User: A glycine in a short loop between two helices lies at the center of this site on DNA primase from an unclassified Dyella. How does my antibody Fv meet it?

Target, possibly a single domain: MTFRTINESTLPRNWRKRLPRPMDYYPSELRALRRTYPGGIEGHCPFCGDRHRALKVDLRGAERHWRCFACDQQGDIVDFHHRKAGLSFESAVLSLMEMR

Starting Fv: VH: DVQLQESGPSLVKPSQTLSLTCSVTGDSISRNVWSWIRKFPGNRLEYMGYVAYTGYTYYNPSLKSRISITRDTSKNQYYLDLNSVTTEDTATYYCANGDLVYWGQGTLVTVSA VL: DIVLTQSPATLSVTPGNSVSLSCRASQSVSRVLHWYQQKSHESPRLLIKYASTLESGIPSRFSGSGSGTDFTLSINSVETEDFGMYFCQQFKGSLKTFGGGTKLEIK

Co-folded model of the target and the binder:
């Protein structure tokens, strides 16, 4: 279940297009990162102590969705960053926009 | 408006567990992320960790074996437990939201025999 | 850990003069850095968001600049209410770190 307090009136209108590409973001955030064919990446989930690359990111979908198959947490790049960095949704978006 | 208030003992003996409560009004702790920070004598600030709405916790590696952050969503409170304290844990303790925009007033905890 | 080094440690200034406070990061934090003011017996107060965005309700004499590893907080025409501690804080990842602070005091 993804929790967000959505108040997009405080974000730039096209913020979704200003987010970093997955390959510009996840390599610094996932341990043991590995490409998978076709069009994915995997690594150790930071949320549950997984050591078997249970976190999978699908690079082909419109949402660039990730899911950990050990703890069942999932989401898009904003969900990942907001949880891992301990930020509100708005601040996670703004922070991601600044990381390009 | 989000308001946070720390409560707990102001004096703790060495080797005991320091336990603090943060009471939150104006937002539900079942949403967002909630943090603990402390300020040592000499004005050094240290981020201690957070608990997220999913129940996920992050702890500063320097504290990882001693710290626990938990929550009670029915009371809209979250908690800090710091085990095996020493005089070096004397500090003002703050609760804050995940973005560190809203801070409690802080509570001084002195660790002394 | 990303270490933030603030300088000077203490800055003495006559009210009415302008000052600049430095924060340097041990590795790039892009613009993911906040500035706080803390007066005696108060909690930290957010002044500047994302290196340069003035927080609502903060006087316009405060400004911030920088990106990457070098950041500056500027106070134009310091007022007596501005004396106190100033901290930079980065939040690029899970572990937030603060600078050691700059004490702004009256000359």
């Amino acid at each position: 279940m993804t929790f967000r307090t959505i108040n997009e009136s405080t974000l730039p209108r096209n913020w979704r297009k200003r987010l970093p590409r997955p390959m510009d973001y996840y390599p610094s955030e996932l341990r043991a990162l590995r490409r998978t064919y076709p069009g994915g990446i995997e690594g150790h989930c930071p949320f549950c102590g997984d050591r078997h690359r249970a976190l999978k990111v699908d690079l082909r979908g419109a949402e660039r969705h990730w899911r950990c198959f050990a703890c069942d947490q999932q989401g898009d790049i904003v969900d990942f960053h907001h949880r891992k960095a301990g930020l509100s949704f708005e601040s996670a978006v703004l922070s991601l926009m600044e990381m390009r | 408006d989000v308001q946070l208030q720390e409560s707990g003992p102001s004096l703790v003996k060495p080797s005991q567990t320091l336990s603090l409560t943060c009471s939150v009004t104006g937002d539900s702790i079942s949403r967002n992320v909630w943090s603990w920070i402390r300020k040592f004598p000499g004005n050094r600030l240290e981020y201690m960790g957070y608990v997220a709405y999913t129940g996920y916790t992050y702890y500063n590696p320097s504290l990882k074996s001693r710290i626990s952050i938990t929550r009670d969503t029915s009371k809209n409170q979250y908690y800090l437990d710091l085990n095996s304290v020493t005089t070096e844990d004397t500090a003002t303790y703050y609760c804050a939201n995940g973005d560190l925009v809203y801070w409690g007033q802080g509570t001084l905890v002195t660790v002394s025999a | 850990d990303i270490v933030l080094t603030q300088s000077p440690a203490t800055l003495s200034v006559t009210p009415g003069n302008s000052v600049s406070l430095s924060c340097r990061a041990s590795q790039s934090v892009s613009r993911v850095l906040h500035w706080y003011q803390q007066k005696s017996h108060e909690s930290p107060r957010l002044l500047i968001k994302y290196a340069s965005t003035l927080e609502s309700g903060i006087p316009s004499r405060f400004s911030g600049s920088g990106s990457g590893t070098d950041f500056t907080l500027s106070i134009n025409s310091v007022e007596t209410e501005d004396f106190g501690m100033y901290f930079c804080q980065q939040f690029k990842g899970s572990l937030k770190t603060f600078g050691g602070g700059t004490k702004l005091e009256i000359k």

Expert: All structures and outcomes here are computed, with nothing measured in a lab. Numbering is sequential along each chain; HC and LC mark heavy and light chain residues, and unmarked residues are the target's.

HC Val33 and HC Tyr50 cover that glycine, Gly86. HC Asp99 hydrogen-bonds to Ser88 and Ser91, while LC Arg31 forms a salt bridge with Glu98.

User: What happens with glutamate in place of both HC Tyr56 and HC Asp99?

Expert: The calculation strongly disfavors the pair. The tyrosine rests on Phe47 and the aspartate holds the two serines, but the variant has no reliable pose, so neither change can be singled out.

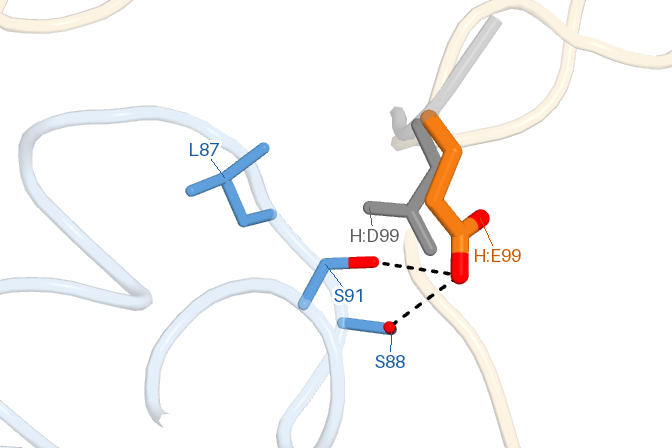
Glutamate in place of HC Asp99 near Ser88 and Ser91, with the old side chain gray, the new orange and target residues blue. Dashes in these pictures mark polar contacts in a single prediction; the text goes by what most predictions agree on, which may be fewer bonds.

User: And phenylalanine in place of HC Val33, isoleucine in place of HC Tyr53 and tyrosine in place of LC Val32?

Expert: A large predicted loss, with no dependable placement. Isoleucine cannot reproduce HC Tyr53's hydrogen bonds to Phe3 and His82, and rings replacing two valines may crowd the interface.

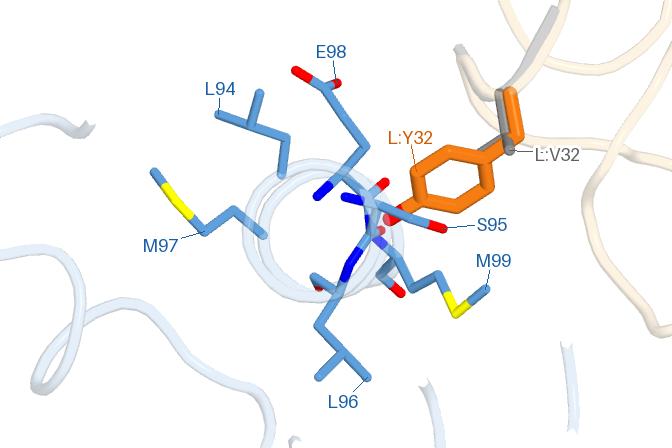
Tyrosine in place of LC Val32, overlaid on the parent's pose near Ser95 and Glu98.

User: What about threonine in place of HC Val33 and phenylalanine in place of HC Tyr50?

Expert: This is favored and becomes the parent sequence, the basis for further changes. Both still cover Gly86. The ring keeps Ala85 but loses hydrogen bonds to the Arg83 and Lys84 backbone, suggesting its hydroxyl is dispensable. Elsewhere, HC Tyr56 gains contact with Lys84, and LC Val32 with Glu98.

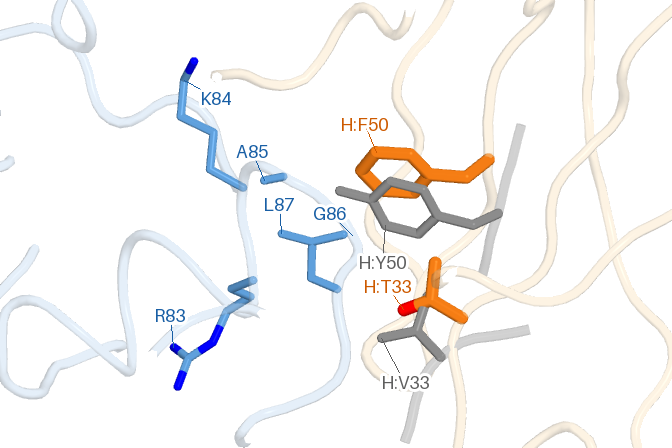
Phenylalanine in place of HC Tyr50 and threonine in place of HC Val33, beside Ala85 and Gly86.

User: Threonine in place of HC Ser30, phenylalanine in place of HC Ala52 and leucine in place of LC Val32?

Expert: The predicted effect is positive, and all three carry forward. In CDR-H2, phenylalanine reaches His82 and Arg83, where alanine has no steady contact. Leucine keeps Ser95 and Glu98, HC Thr30 stays off the target, and HC Thr33 gains a hydrogen bond to the Gly86 backbone. The ring's added packing plausibly helps, though it is not tested alone.

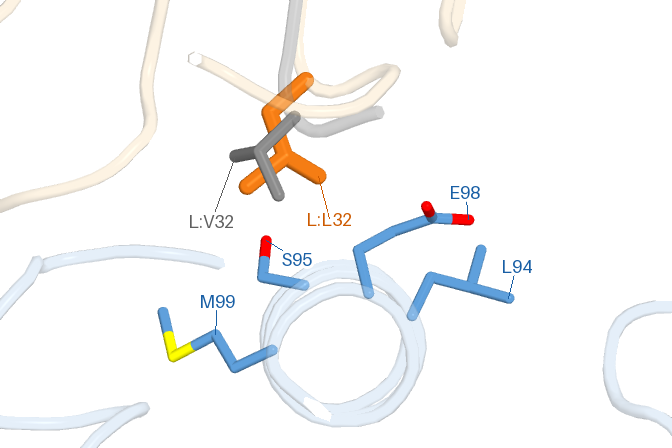
Leucine in place of LC Val32, near Ser95 and Glu98.

User: How does phenylalanine in place of LC Arg31 fare?

Expert: It is strongly disfavored. The ring lies against Leu94 and Glu98, but the salt bridge disappears and neighboring LC Leu32 loses Glu98. Nonpolar packing seems a poor substitute for charge pairing in CDR-L1.

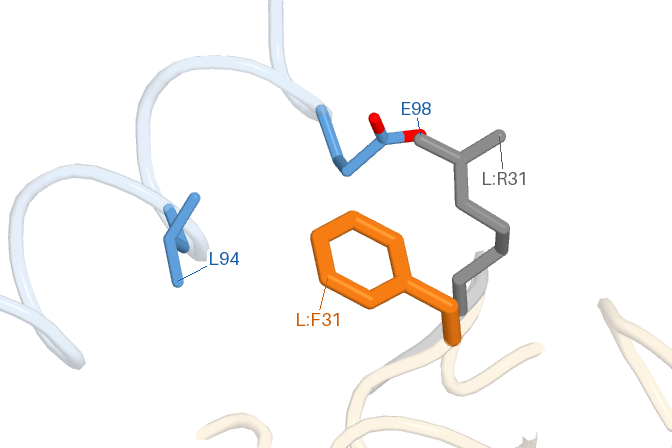
Phenylalanine in place of LC Arg31, near Leu94 and Glu98.

User: Aspartate in place of HC Thr33?

Expert: That alone brings a large predicted loss, and the pose becomes uncertain. Threonine both touches Gly86 and bonds to its backbone; a carboxylate is probably costly to bury there.

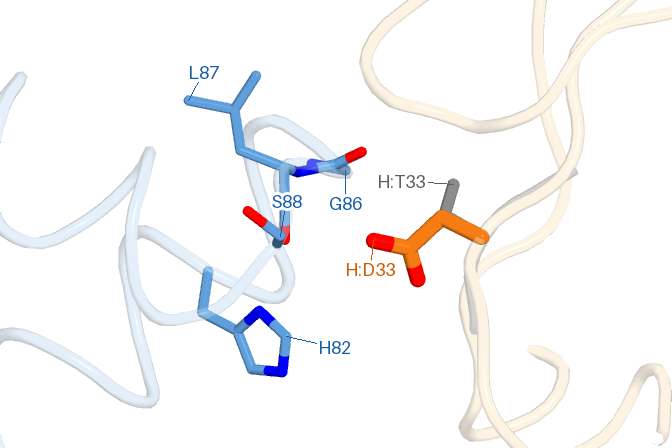
Aspartate in place of HC Thr33, overlaid on the parent's pose near Gly86.

User: Arginine in place of HC Thr54, with histidine in place of LC Arg31?

Expert: The predicted effect is negative. Histidine hydrogen-bonds to Glu98 without a salt bridge. Where threonine only grazes Arg83, the new arginine brings a like charge close, probably causing repulsion. HC Thr33 also loses its hydrogen bond.

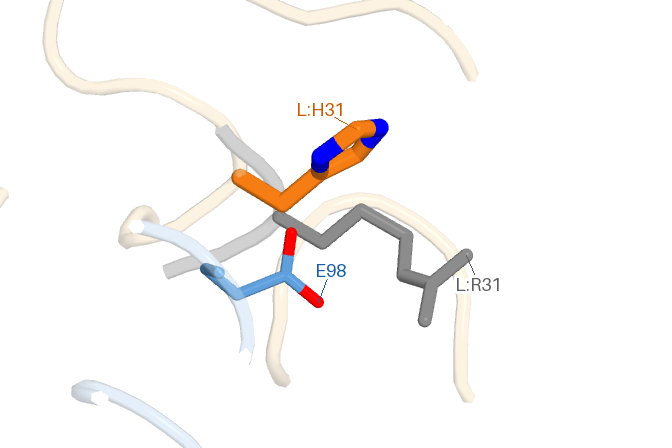
Histidine in place of LC Arg31, beside Glu98.

User: What of phenylalanine in place of HC Tyr56, threonine in place of HC Gly98 and tyrosine in place of LC Lys96?

Expert: The calculation heavily disfavors them and settles on no clear pose. In the parent sequence, HC Tyr56 meets Phe47 and Arg83, HC Gly98 skims the central loop, and LC Lys96 bonds to the Ala85 backbone. Added bulk near that loop may not fit.

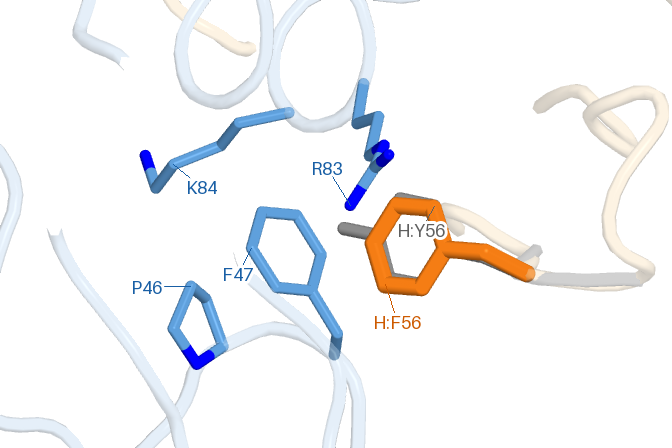
Phenylalanine in place of HC Tyr56, near Phe47 and Arg83.

User: Threonine in place of HC Phe50, glycine in place of HC Tyr53 and serine in place of HC Asp99?

Expert: The predicted loss is large, leaving no trustworthy complex to inspect. HC Tyr53 now only brushes His82, so removing the ring over Gly86 and the carboxylate at the serines seems the likelier cause.

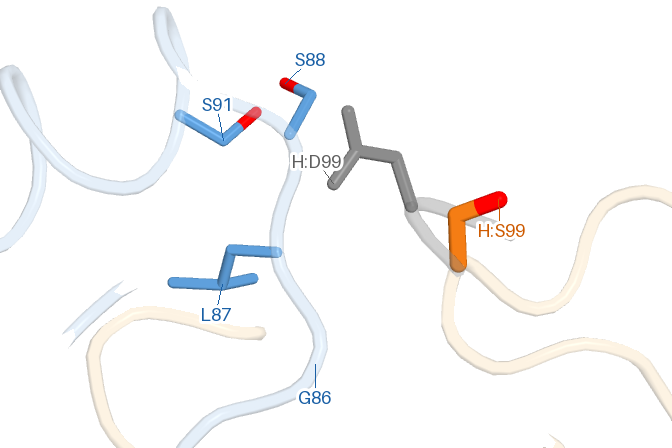
Serine in place of HC Asp99, near Ser88 and Ser91.

User: Tyrosine in place of HC Phe50, alanine in place of HC Phe52 and valine in place of LC Leu32?

Expert: These reversions are strongly disfavored. Tyrosine recovers its backbone hydrogen bonds, but alanine gives up His82 and Arg83, valine gives up Glu98, and HC Thr33 loses its bond to Gly86. The recovered bonds apparently cannot compensate.

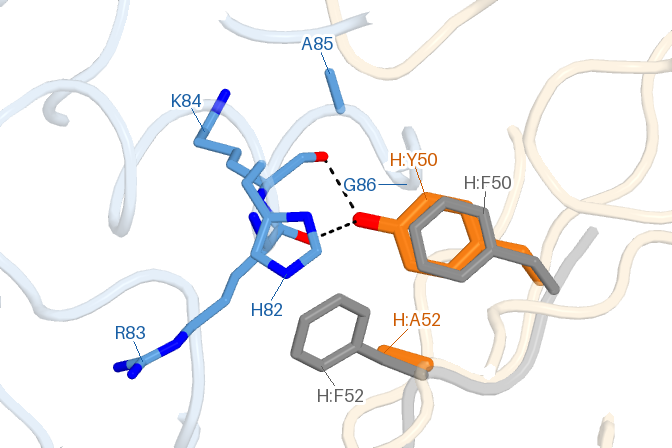
Tyrosine in place of HC Phe50 and alanine in place of HC Phe52, along His82 to Gly86.

User: How about tryptophan in place of HC Phe50, valine in place of HC Phe52 and alanine in place of HC Gly98?

Expert: The predicted effect is strongly negative. Tryptophan adds Lys84 and alanine reaches Ser88, yet valine keeps only Arg83. Losing His82 there, along with HC Thr33's hydrogen bond, may outweigh the additions.

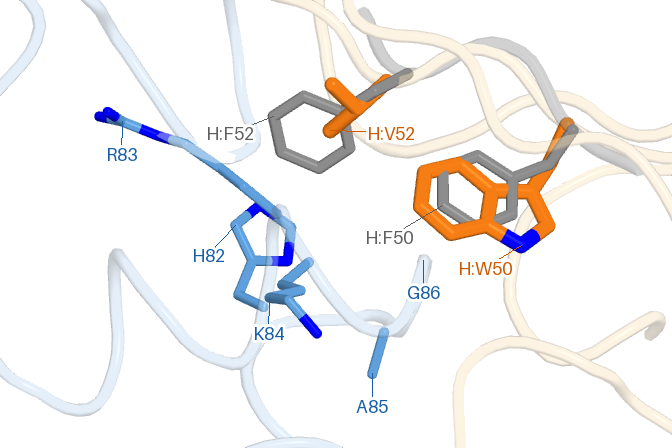
Tryptophan in place of HC Phe50 and valine in place of HC Phe52, along His82 to Gly86.

User: Glutamate in place of HC Gly98 and threonine in place of HC Asp99?

Expert: This CDR-H3 pair gives a large predicted loss. Glutamate takes over the bond to the Ser88 backbone, but threonine makes no lasting contact, and the Glu98 salt bridge goes too. Moving the acid one position seems not to reproduce aspartate's hold on both serines.

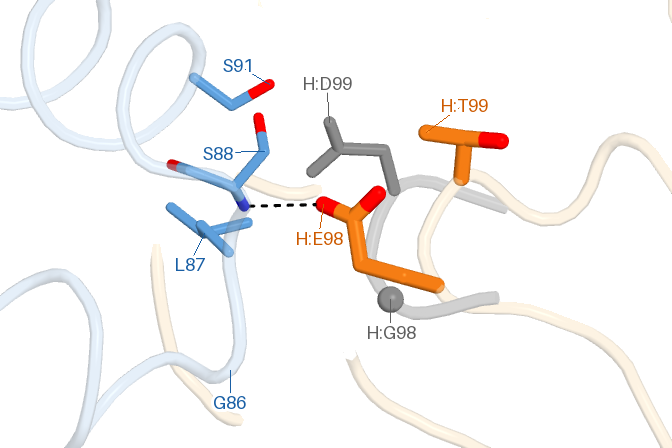
Glutamate in place of HC Gly98 and threonine in place of HC Asp99, near Ser88 and Ser91.

User: Proline in place of HC Phe52, lysine in place of LC Arg31 and tryptophan in place of LC Phe91?

Expert: Together they are heavily disfavored. Tryptophan retains Leu87 and adds Ser95, but proline abandons His82 and Arg83. Lysine touches Glu98 without a salt bridge, hinting that geometry matters as well as charge.

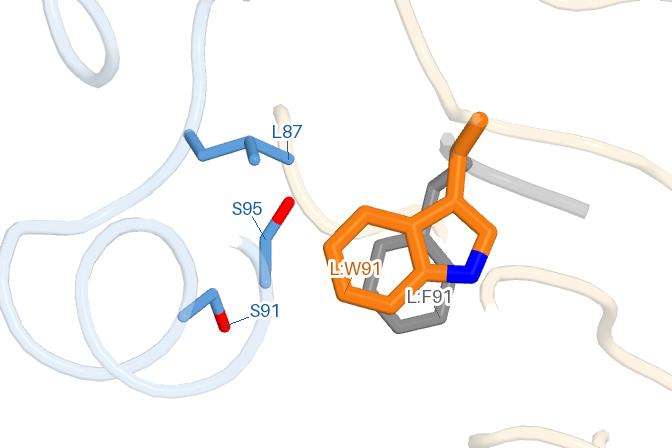
Tryptophan in place of LC Phe91, near Leu87 and Ser95.

User: Tryptophan in place of HC Tyr56, glutamate in place of HC Asp99 and alanine in place of LC Ser94?

Expert: A large loss is predicted. Tryptophan adds backbone hydrogen bonds at Pro46 and Phe47, but glutamate hardly meets Ser88, alanine trades a Lys84 backbone bond for contact with Ala85, and the Glu98 salt bridge breaks. Glutamate may be too long for the serine site.

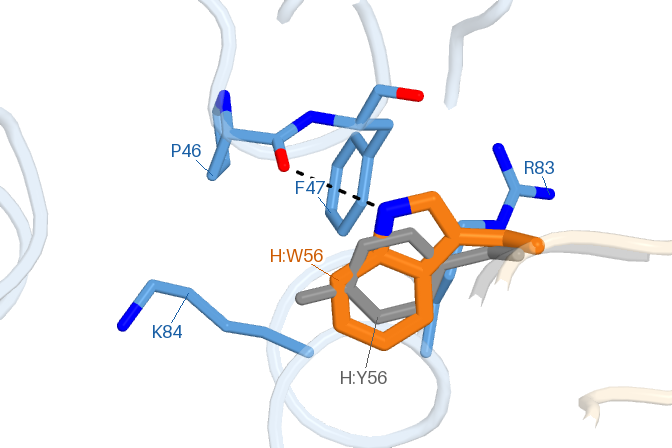
Tryptophan in place of HC Tyr56, near Pro46 and Phe47.

User: Methionine in place of HC Phe50, asparagine in place of LC Arg31 and isoleucine in place of LC Lys92?

Expert: The calculation strongly disfavors this trial and cannot place the variant reliably. LC Lys92 is peripheral, so losing the ring over Gly86 and the charge facing Glu98 probably matters more.

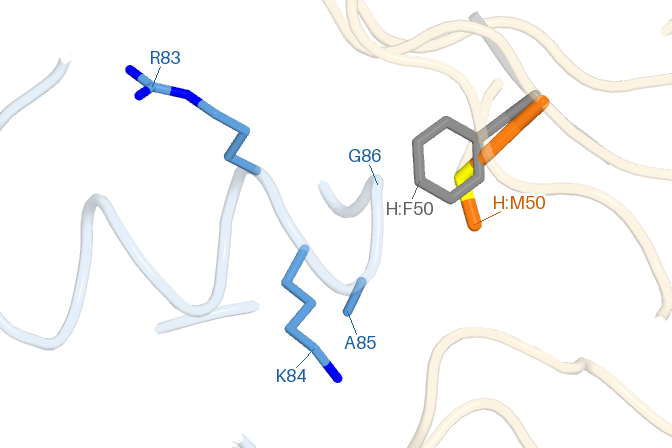
Methionine in place of HC Phe50, overlaid on the parent's pose near Ala85 and Gly86.

User: Arginine in place of LC Tyr50?

Expert: It is a predicted gain and joins the parent sequence. This CDR-L2 residue stays against Leu94 and loses its hydrogen bond to Ser91, so the contacts do not explain the improvement.

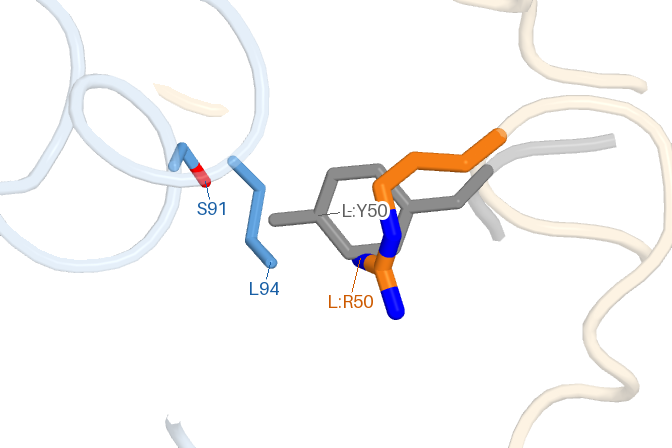
Arginine in place of LC Tyr50, near Ser91 and Leu94.

User: Tyrosine in place of both HC Asp99 and LC Ser30, with lysine in place of LC Arg50?

Expert: The predicted effect is sharply negative. LC Tyr30 settles against Glu98 and Met99, and lysine pairs with Glu90, but HC Tyr99 merely leans on Leu87 and Ser88. The missing serine hydrogen bonds are a likely cost.

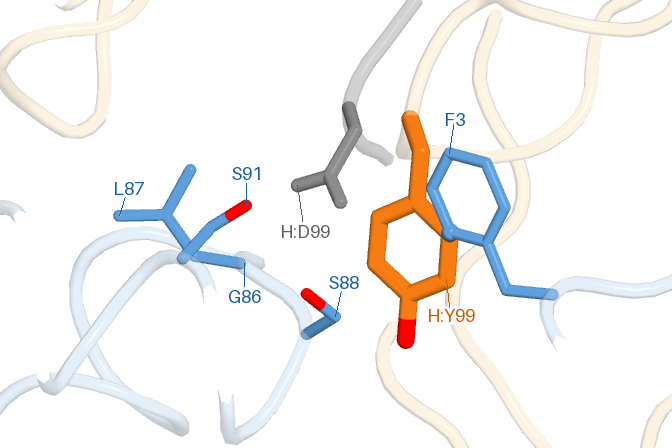
Tyrosine in place of HC Asp99, near Leu87, Ser88 and Ser91.

User: Tyrosine in place of LC Arg31?

Expert: It is disfavored by the calculation. Tyrosine keeps contact with Glu98 but forfeits the salt bridge. LC Ser30 gains a hydrogen bond to Glu98, perhaps explaining why the loss is smaller than with phenylalanine.

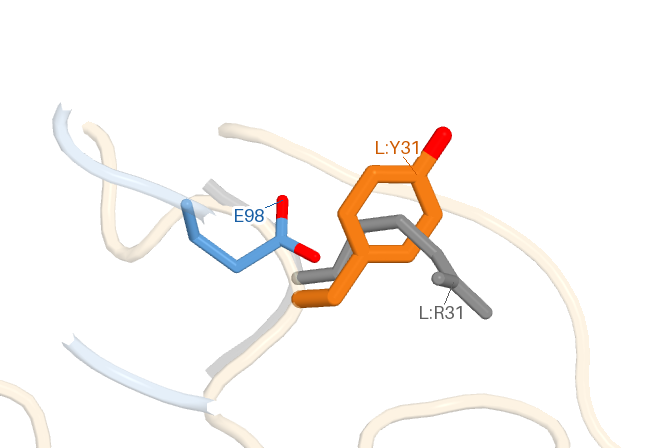
Tyrosine in place of LC Arg31, beside Glu98.

User: Which design comes out best overall?

Expert: The one carrying HC Thr30, HC Thr33, HC Phe50, HC Phe52, LC Leu32 and LC Arg50, a large predicted gain over the start with a confidently modelled interface.

Its sequence: VH: DVQLQESGPSLVKPSQTLSLTCSVTGDSITRNTWSWIRKFPGNRLEYMGFVFYTGYTYYNPSLKSRISITRDTSKNQYYLDLNSVTTEDTATYYCANGDLVYWGQGTLVTVSA VL: DIVLTQSPATLSVTPGNSVSLSCRASQSVSRLLHWYQQKSHESPRLLIKRASTLESGIPSRFSGSGSGTDFTLSINSVETEDFGMYFCQQFKGSLKTFGGGTKLEIK

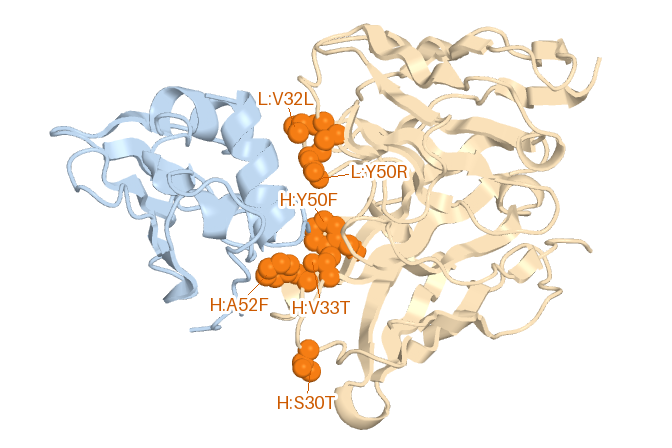
The whole final complex, with the target pale blue, the binder pale orange and side chains that differ from the start as orange spheres.

User: What does this target want from a binder?

Expert: The predictions favor a close fit around the Gly86 loop: small, neutral HC Thr33 and aromatic HC Phe50 over the glycine, LC Phe91 on Leu87, and LC Ser94 and LC Lys96 bonding to the nearby backbone. On one flank, they favor rings, with HC Phe52 against His82 and Arg83 and HC Tyr56 against Phe47. On the other, they favor short, acidic HC Asp99 at Ser88 and Ser91, LC Arg31 paired with Glu98, and LC Leu32 and LC Arg50 along the helix.

They disfavor aspartate in place of HC Thr33 and aromatic rings in place of LC Arg31. Every replacement of HC Phe52, HC Gly98 or HC Asp99 is also disfavored, though always alongside other changes. Extra contacts are not expected to pay off when they cost the serine hydrogen bonds or the Glu98 salt bridge.